Q: The target is a thioredoxin family protein from Bacillaceae: MQEITSAEELENVLDDNMQRAFLLLIKAPRCTVCEAVEQQLTSFMNAYSSVIVNKISLEKVPSVSGKFLVFAAPTILIFKGGKEVWRGSRFISYDEMERVFRNM

The starting design is a 75-residue minibinder: GGPKLTPEIIVRFLVLEKRGELAPGVDEEVKKKIDEFIKKNPEYKKIAEEVVKNAKSPEEEYRLAEKLIKELLSQ

Modelled complex:
């Protein structure tokens, strides 16, 4: 899973992937749950190879919190056509995510 | 466009804050906007307090917050 490490990189990734489904995992430092969710998410997303999947750290790129109104970690955002279509924070429902991808 | 500061988002922030569960690195400008909103709309702080007190799971938190916000807005 590729990491976004700057606000400029985030904007470039969002712009470059407006034509695709895009998933952003937002992590905090020293977050054991975030590491577990990253591993689970990596395995889950193997079934959806057409979706771009990136991670970002709130500590490294704080502006992501204001840009997307994200206050908890881990947070997963799913975009389609440049618009957010789903989010989950702390307690990730893979059943909900599966339904989102089925309805794309 | 981006998301807007809705009552549900405000209450979610307050619940996280009260539980000490806000992620480190939350943007200070957005915190200021939320604080300004709460000063003008103090009833959402009471809703967040009730959610923290009575909800026993994240699912209950979301449901109870939604219920209380709907009740407030229907008055």
């Amino acid at each position: 899973m590729q990491e976004i490490t700057s606000a400029e990189e985030l904007e470039n990734v969002l712009d470059d992937n407006m034509q695709r489904a895009f998933l952003l995992l937002i992590k905090a430092p020293r977050c054991t749950v975030c590491e577990a969710v990253e591993q689970q998410l990596t395995s889950f997303m193997n079934a959806y190879s057409s979706v771009i999947v990136n991670k970002i750290s709130l500590e490294k790129v704080p502006s992501v919190s204001g840009k997307f109104l994200v206050f908890a970690a881990p947070t997963i955002l799913i975009f389609k056509g440049g618009k957010e279509v789903w989010r989950g924070s702390r307690f990730i429902s893979y059943d909900e995510m599966e339904r989102v991808f089925r309805n794309m | 466009g981006g998301p807007k500061l809705t009552p549900e988002i405000i209450v979610r922030f307050l619940v996280l804050e009260k539980r000490g569960e806000l992620a480190p690195g939350v943007d200070e400008e957005v915190k200021k906007k939320i604080d300004e909103f709460i000063k003008k709309n103090p009833e959402y702080k009471k809703i967040a307090e009730e959610v923290v007190k009575n909800a026993k799971s994240p699912e209950e938190e979301y449901r109870l917050a939604e219920k209380l916000i709907k009740e407030l807005l229907s008055q």

Where do they meet?

A: The binder's Ile9, Phe13, Leu16, Val26, Val30 and Ile34 gather around Phe71 in a target loop. On another target loop, Arg90 forms salt bridges with binder Glu21 and Glu61, and Phe91 meets binder Pro58. All structures and outcomes here are computed predictions, not measurements.

Q: What does F13L/V30N do in the first round?

A: Predicted affinity falls sharply. Binder Phe13 in helix 1 and Val30 in helix 2 originally lie against target Phe71. A smaller side chain and a polar one may spoil that hydrophobic enclosure, but the variant cannot be placed reliably.

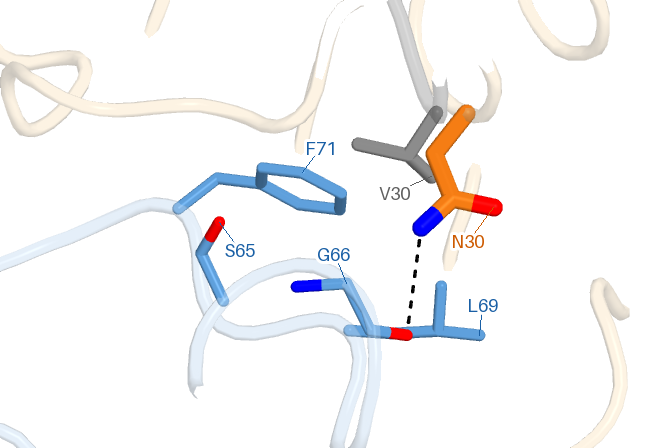
V30N is shown near target Ser65, Gly66, Leu69 and Phe71, with the old side chain gray, the new orange and target residues blue. The close-ups each come from a single predicted structure, whose polar contacts are dashed; the text follows the consensus of the predictions, so the two can differ.

Q: And F13L/L22R?

A: It is a far poorer predicted binder than the start. Binder Leu22, in a loop, only grazes target Phe71 beforehand. No dependable pose emerges, so the effects of the lost ring and added charge remain unclear.

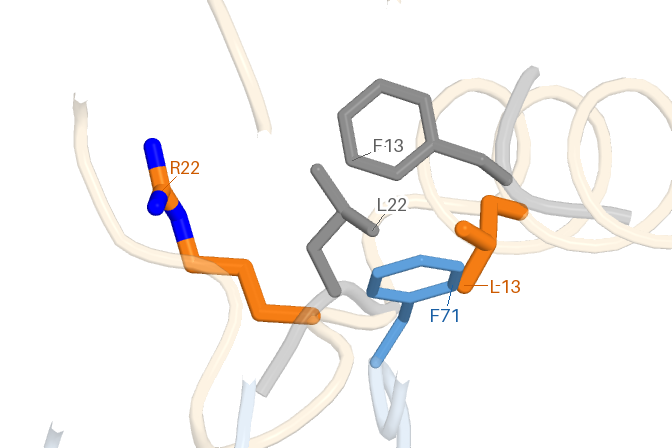
F13L/L22R is overlaid on the earlier design's pose beside target Phe71.

Q: What about F13L/L16I?

A: It underperforms in silico, again with an uncertain pose. Binder Leu16 originally touches target Phe71, Ala72 and Arg90. All three variants share F13L, suggesting the aromatic ring matters, though none isolates it.

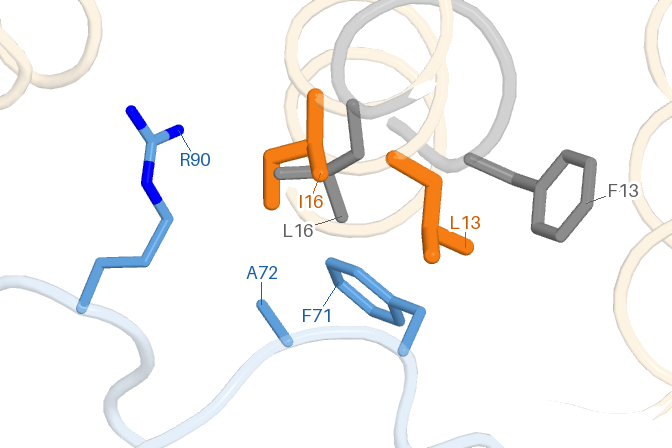
F13L/L16I appears with target Phe71, Ala72 and Arg90.

Q: How does R12E fare?

A: Predicted affinity rises, making this the incumbent, the design that subsequent substitutions build on. In helix 1, binder Arg12 sits near target Arg87, another positive charge. Glutamate probably relieves that repulsion, and it hydrogen-bonds to target Ser89. Binder Glu59 and Tyr62 also reach target Phe91, while some loop contacts disappear.

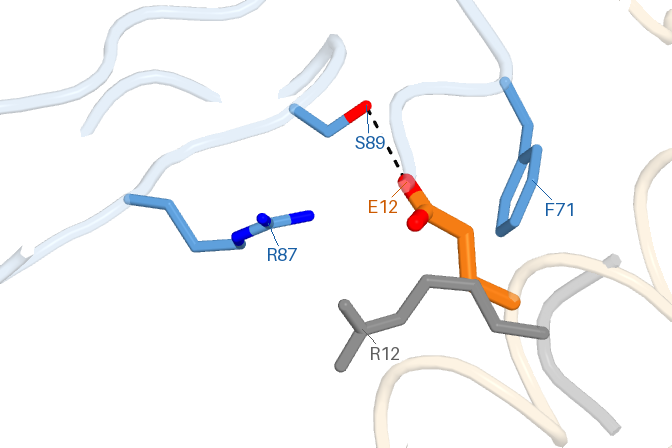
R12E is shown with target Phe71, Arg87 and Ser89.

Q: What comes of L16I/V26E?

A: Predicted binding is reduced. Binder Ile16 keeps target Ala72 and Arg90 but loses Phe71, and the loop's Glu26 gives up valine's contact with that same ring. Uncovering it is a plausible cost.

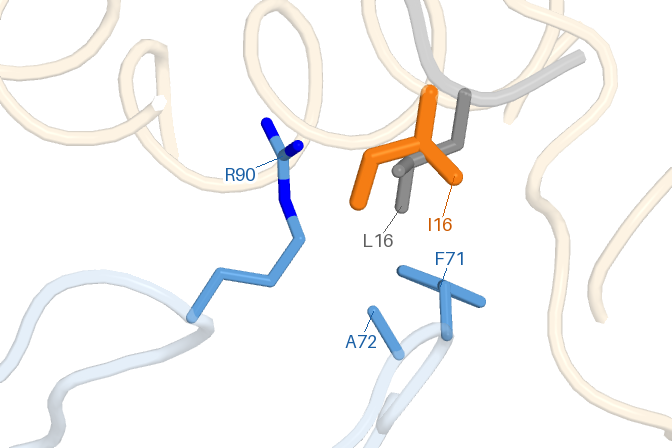
L16I appears beside target Phe71, Ala72 and Arg90.

Q: And the loop substitutions E21L/A23N?

A: The pair outperforms the incumbent in silico and is kept. Binder Leu21 trades the salt bridge to target Arg90 for glancing contacts. Binder Asn23 retains alanine's backbone hydrogen bond to target Phe71 and adds contact with target Leu58, while helix 4 gains contacts with target Glu96. Either substitution could be responsible.

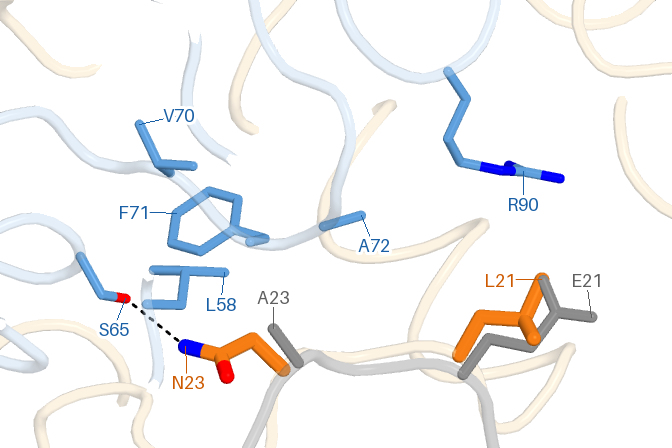
E21L/A23N is shown with target Leu58, Phe71, Ala72 and Arg90.

Q: What does L16Y do?

A: It is inferior by the score. Binder Tyr16 keeps leucine's partners and adds a hydrogen bond to the backbone of target Ser89, so the contacts alone don't explain this. The larger, more polar ring may fit less comfortably.

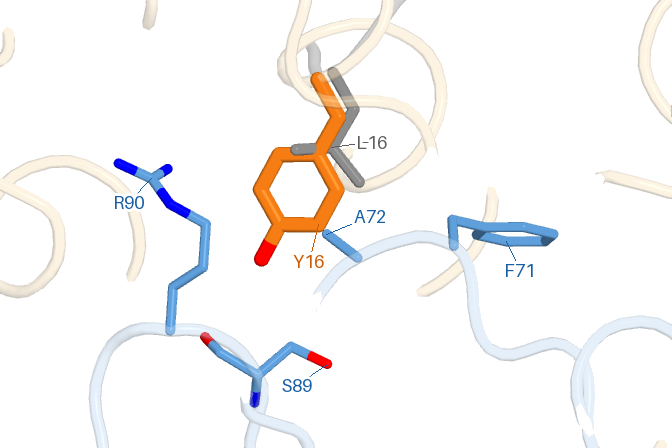
L16Y appears with target Phe71, Ala72, Ser89 and Arg90.

Q: And L16H?

A: Predicted affinity falls steeply. Binder His16 hydrogen-bonds to target Arg90 but loses leucine's contact with target Phe71. A new polar bond seems a poor exchange for well-fitted hydrophobic packing here.

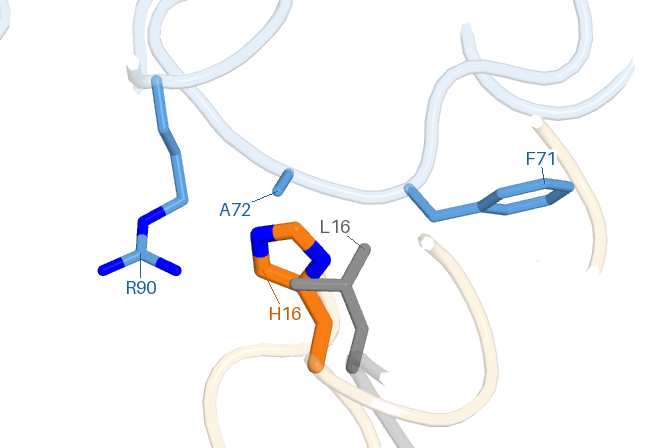
L16H is drawn with target Phe71, Ala72 and Arg90.

Q: How does the round with P3A/Y62H go?

A: It yields a better predicted binder, the new incumbent. Unlike proline, binder Ala3 has a backbone NH, and it forms a backbone hydrogen bond with target Lys67 while still touching target Phe68 and Leu69. In helix 4, binder His62 preserves tyrosine's packing against target Phe91 and hydrogen bond to target Glu96. The credit cannot be divided.

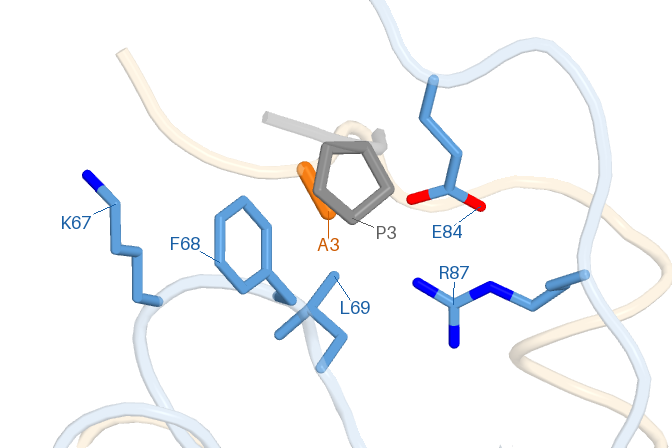
P3A is shown with target Lys67, Phe68 and Leu69.

Q: What about A3P/E61D?

A: That underperforms in silico. Restoring binder Pro3 removes the backbone bond to target Lys67, while the shorter Asp61 keeps the binder's salt bridge to target Arg90. Binder Arg19 also ends up near that arginine, so both the lost bond and repulsion may contribute.

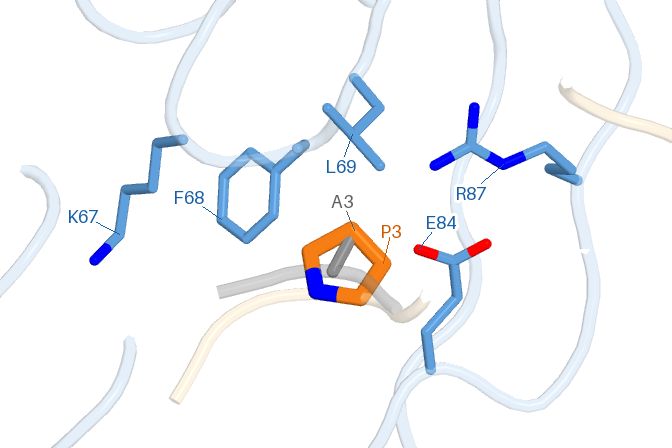
A3P appears with target Lys67, Phe68 and Leu69.

Q: And N23P?

A: Predicted binding is essentially unchanged, and the incumbent keeps Asn23. Proline still rests against target Phe71 but loses the backbone bond to it and the contact with target Leu58. Those interactions appear dispensable, or proline's rigidity compensates.

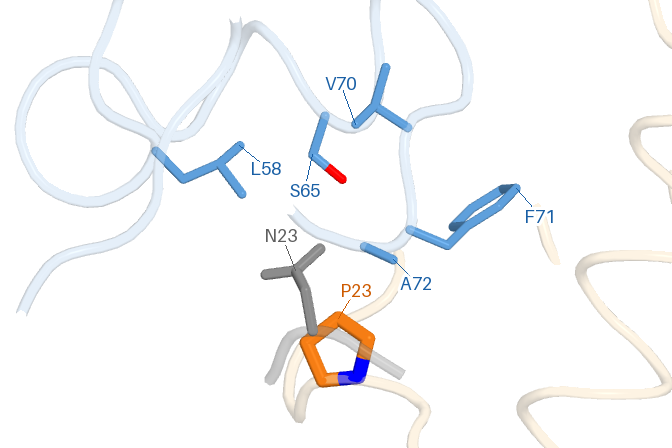
N23P is drawn with target Leu58, Ser65 and Phe71.

Q: What happens with L16Q/R63L?

A: Predicted binding is greatly reduced. Binder Gln16 retains only target Ala72, losing target Phe71 and Arg90, and binder Leu63 lacks arginine's contact with target Phe91. This fits a preference for leucine at position 16, though both substitutions remove packing.

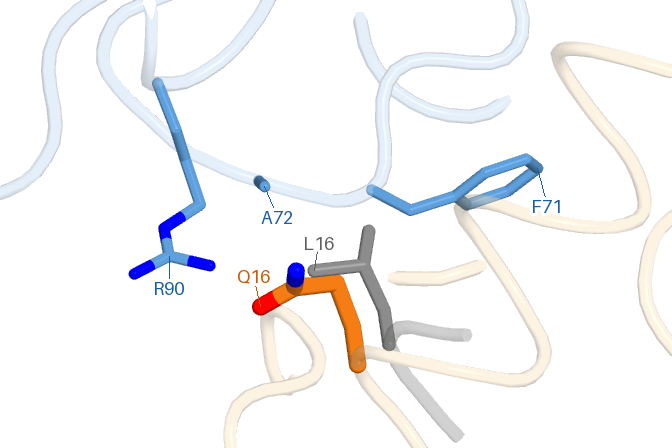
L16Q appears beside target Phe71, Ala72 and Arg90.

Q: How about K4F/E59F?

A: It is a poorer predicted binder. Binder position 4 still only brushes target Leu69, and position 59 touches target Phe91 either way. The added rings find no new partners, and the contacts leave the decline unexplained.

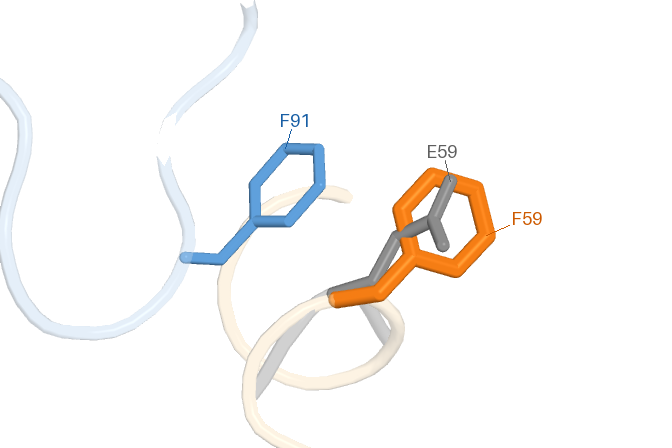
E59F is shown with target Phe91.

Q: What does I9Y do?

A: It is far inferior by the score. Binder Ile9, in helix 1, sits among target Leu69, Phe71 and Arg87. Tyrosine keeps these neighbours and hydrogen-bonds to the arginine, but may be too bulky or polar for the space.

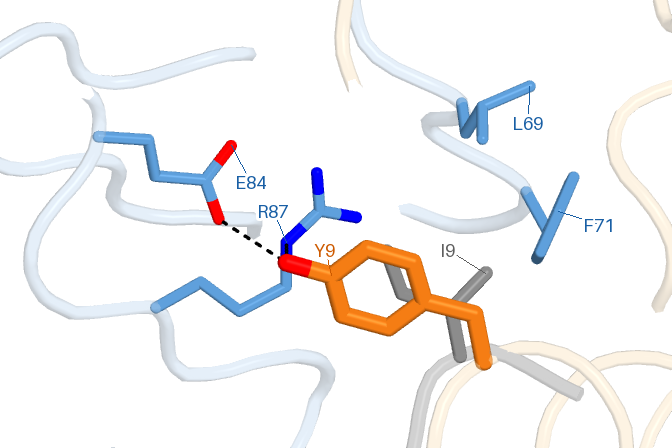
I9Y appears with target Leu69, Phe71, Glu84 and Arg87.

Q: And G1S/E8R?

A: Predicted binding is improved, and both substitutions carry forward. The contacts don't show why: binder Ser1 merely skims target Lys67, as glycine does, and neither glutamate nor arginine at binder position 8 has a lasting target contact.

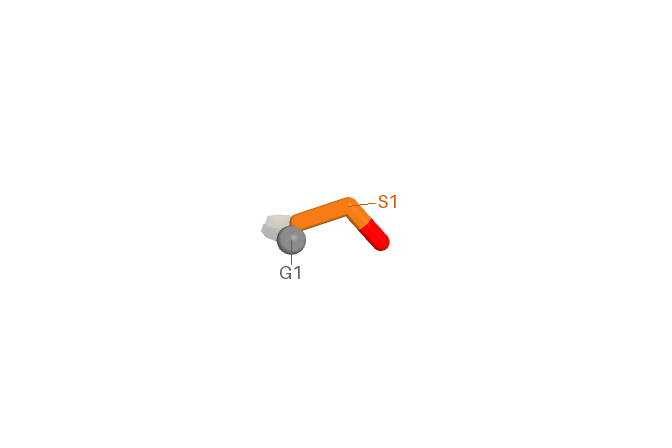
G1S is shown with no target residue close enough to draw.

Q: What comes of L5F/E61N?

A: Predicted affinity falls a long way. Binder Phe5 touches target Leu69 as leucine does, but neutral Asn61 loses the binder's salt bridge to target Arg90. Binder Leu16 and Pro58 also lose that arginine, hinting that the bridge organizes nearby packing, although L5F may share the blame.

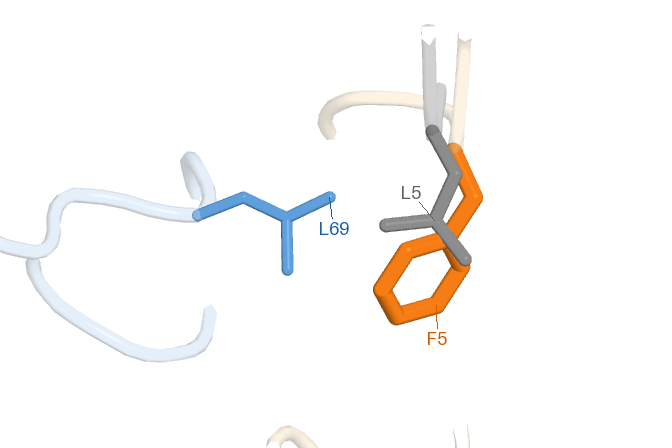
L5F is drawn beside target Leu69.

Q: How does L21E/H62N fare?

A: It underperforms the incumbent in silico. Binder Glu21 regains its salt bridge to target Arg90. Binder Asn62 hydrogen-bonds to the backbone of target Ser89, abandoning histidine's partners, target Phe91 and Glu96. Binder Pro58 also leaves that phenylalanine, and these losses may outweigh the new polar contacts.

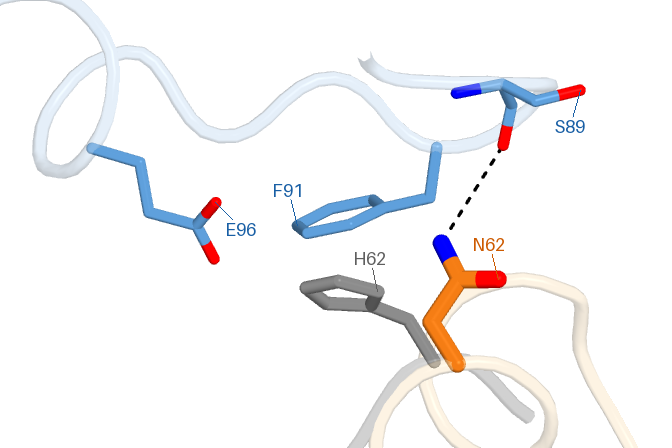
H62N appears with target Ser89, Phe91 and Glu96.

Q: What about I9V/E66L?

A: Predicted binding is reduced. Binder Val9 still reaches target Leu69, Phe71 and Arg87, and binder position 66 has no persistent contact before or after. The smaller valine may fill its space less well, but the contacts don't settle the cause.

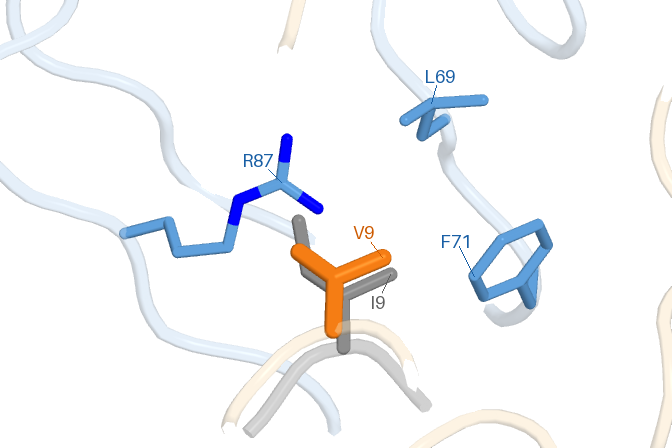
I9V is shown with target Leu69, Phe71 and Arg87.

Q: And I9L/L22M?

A: It is about level by the score, so the incumbent stays. Binder Leu9 keeps isoleucine's partners, and binder Met22 lies against target Phe71 as leucine does. Hydrophobic side chains of similar size seem tolerated, at least together.

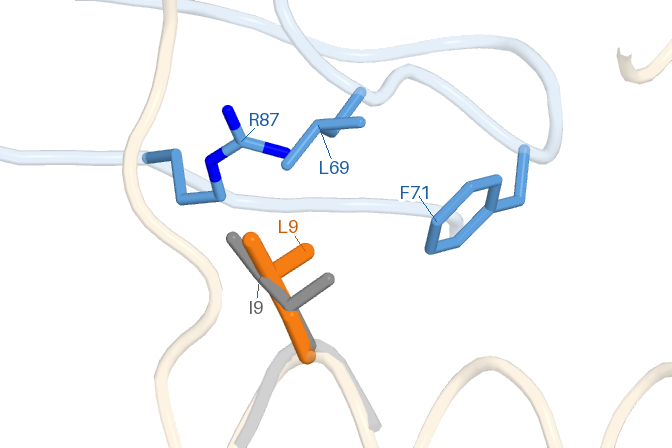
I9L appears with target Leu69, Phe71 and Arg87.

Q: Which design is best overall?

A: The one carrying G1S/P3A/E8R/R12E/E21L/A23N/Y62H, a far better predicted binder than the start, with a confidently modelled interface: SGAKLTPRIIVEFLVLEKRGLLNPGVDEEVKKKIDEFIKKNPEYKKIAEEVVKNAKSPEEEHRLAEKLIKELLSQ

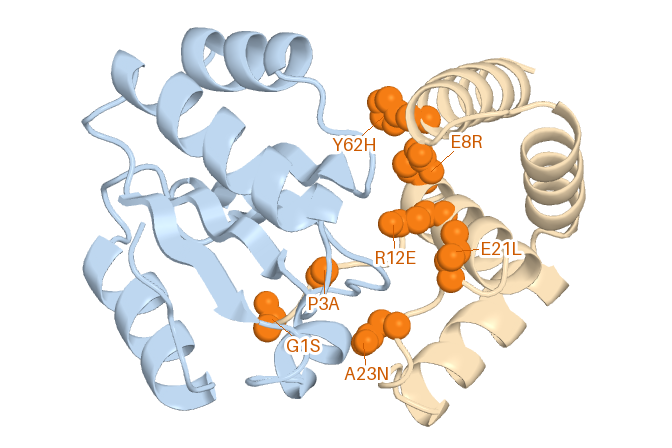
The final complex shows the target in pale blue and the binder in pale orange, with side chains that differ from the start as orange spheres.

Q: What does this target want from a binder?

A: The predictions favor a snug hydrophobic enclosure for target Phe71 and Leu69, built from binder Leu5, Ile9, Phe13, Leu16, Leu22, Val26, Val30 and Ile34. Leucine is preferred at position 16, isoleucine or leucine suits position 9, and position 13 probably needs its ring.

Around that core, they favor binder Glu12 near target Arg87 and Ser89, and binder Glu61 paired with target Arg90. With less certainty, since these changes come in pairs, they favor binder Ala3 for its backbone bond to target Lys67, and binder His62 against target Phe91 and Glu96.

They disfavor a positive charge at binder position 12, polar replacements in the core, and tyrosine at positions 9 or 16, even when it brings an extra hydrogen bond.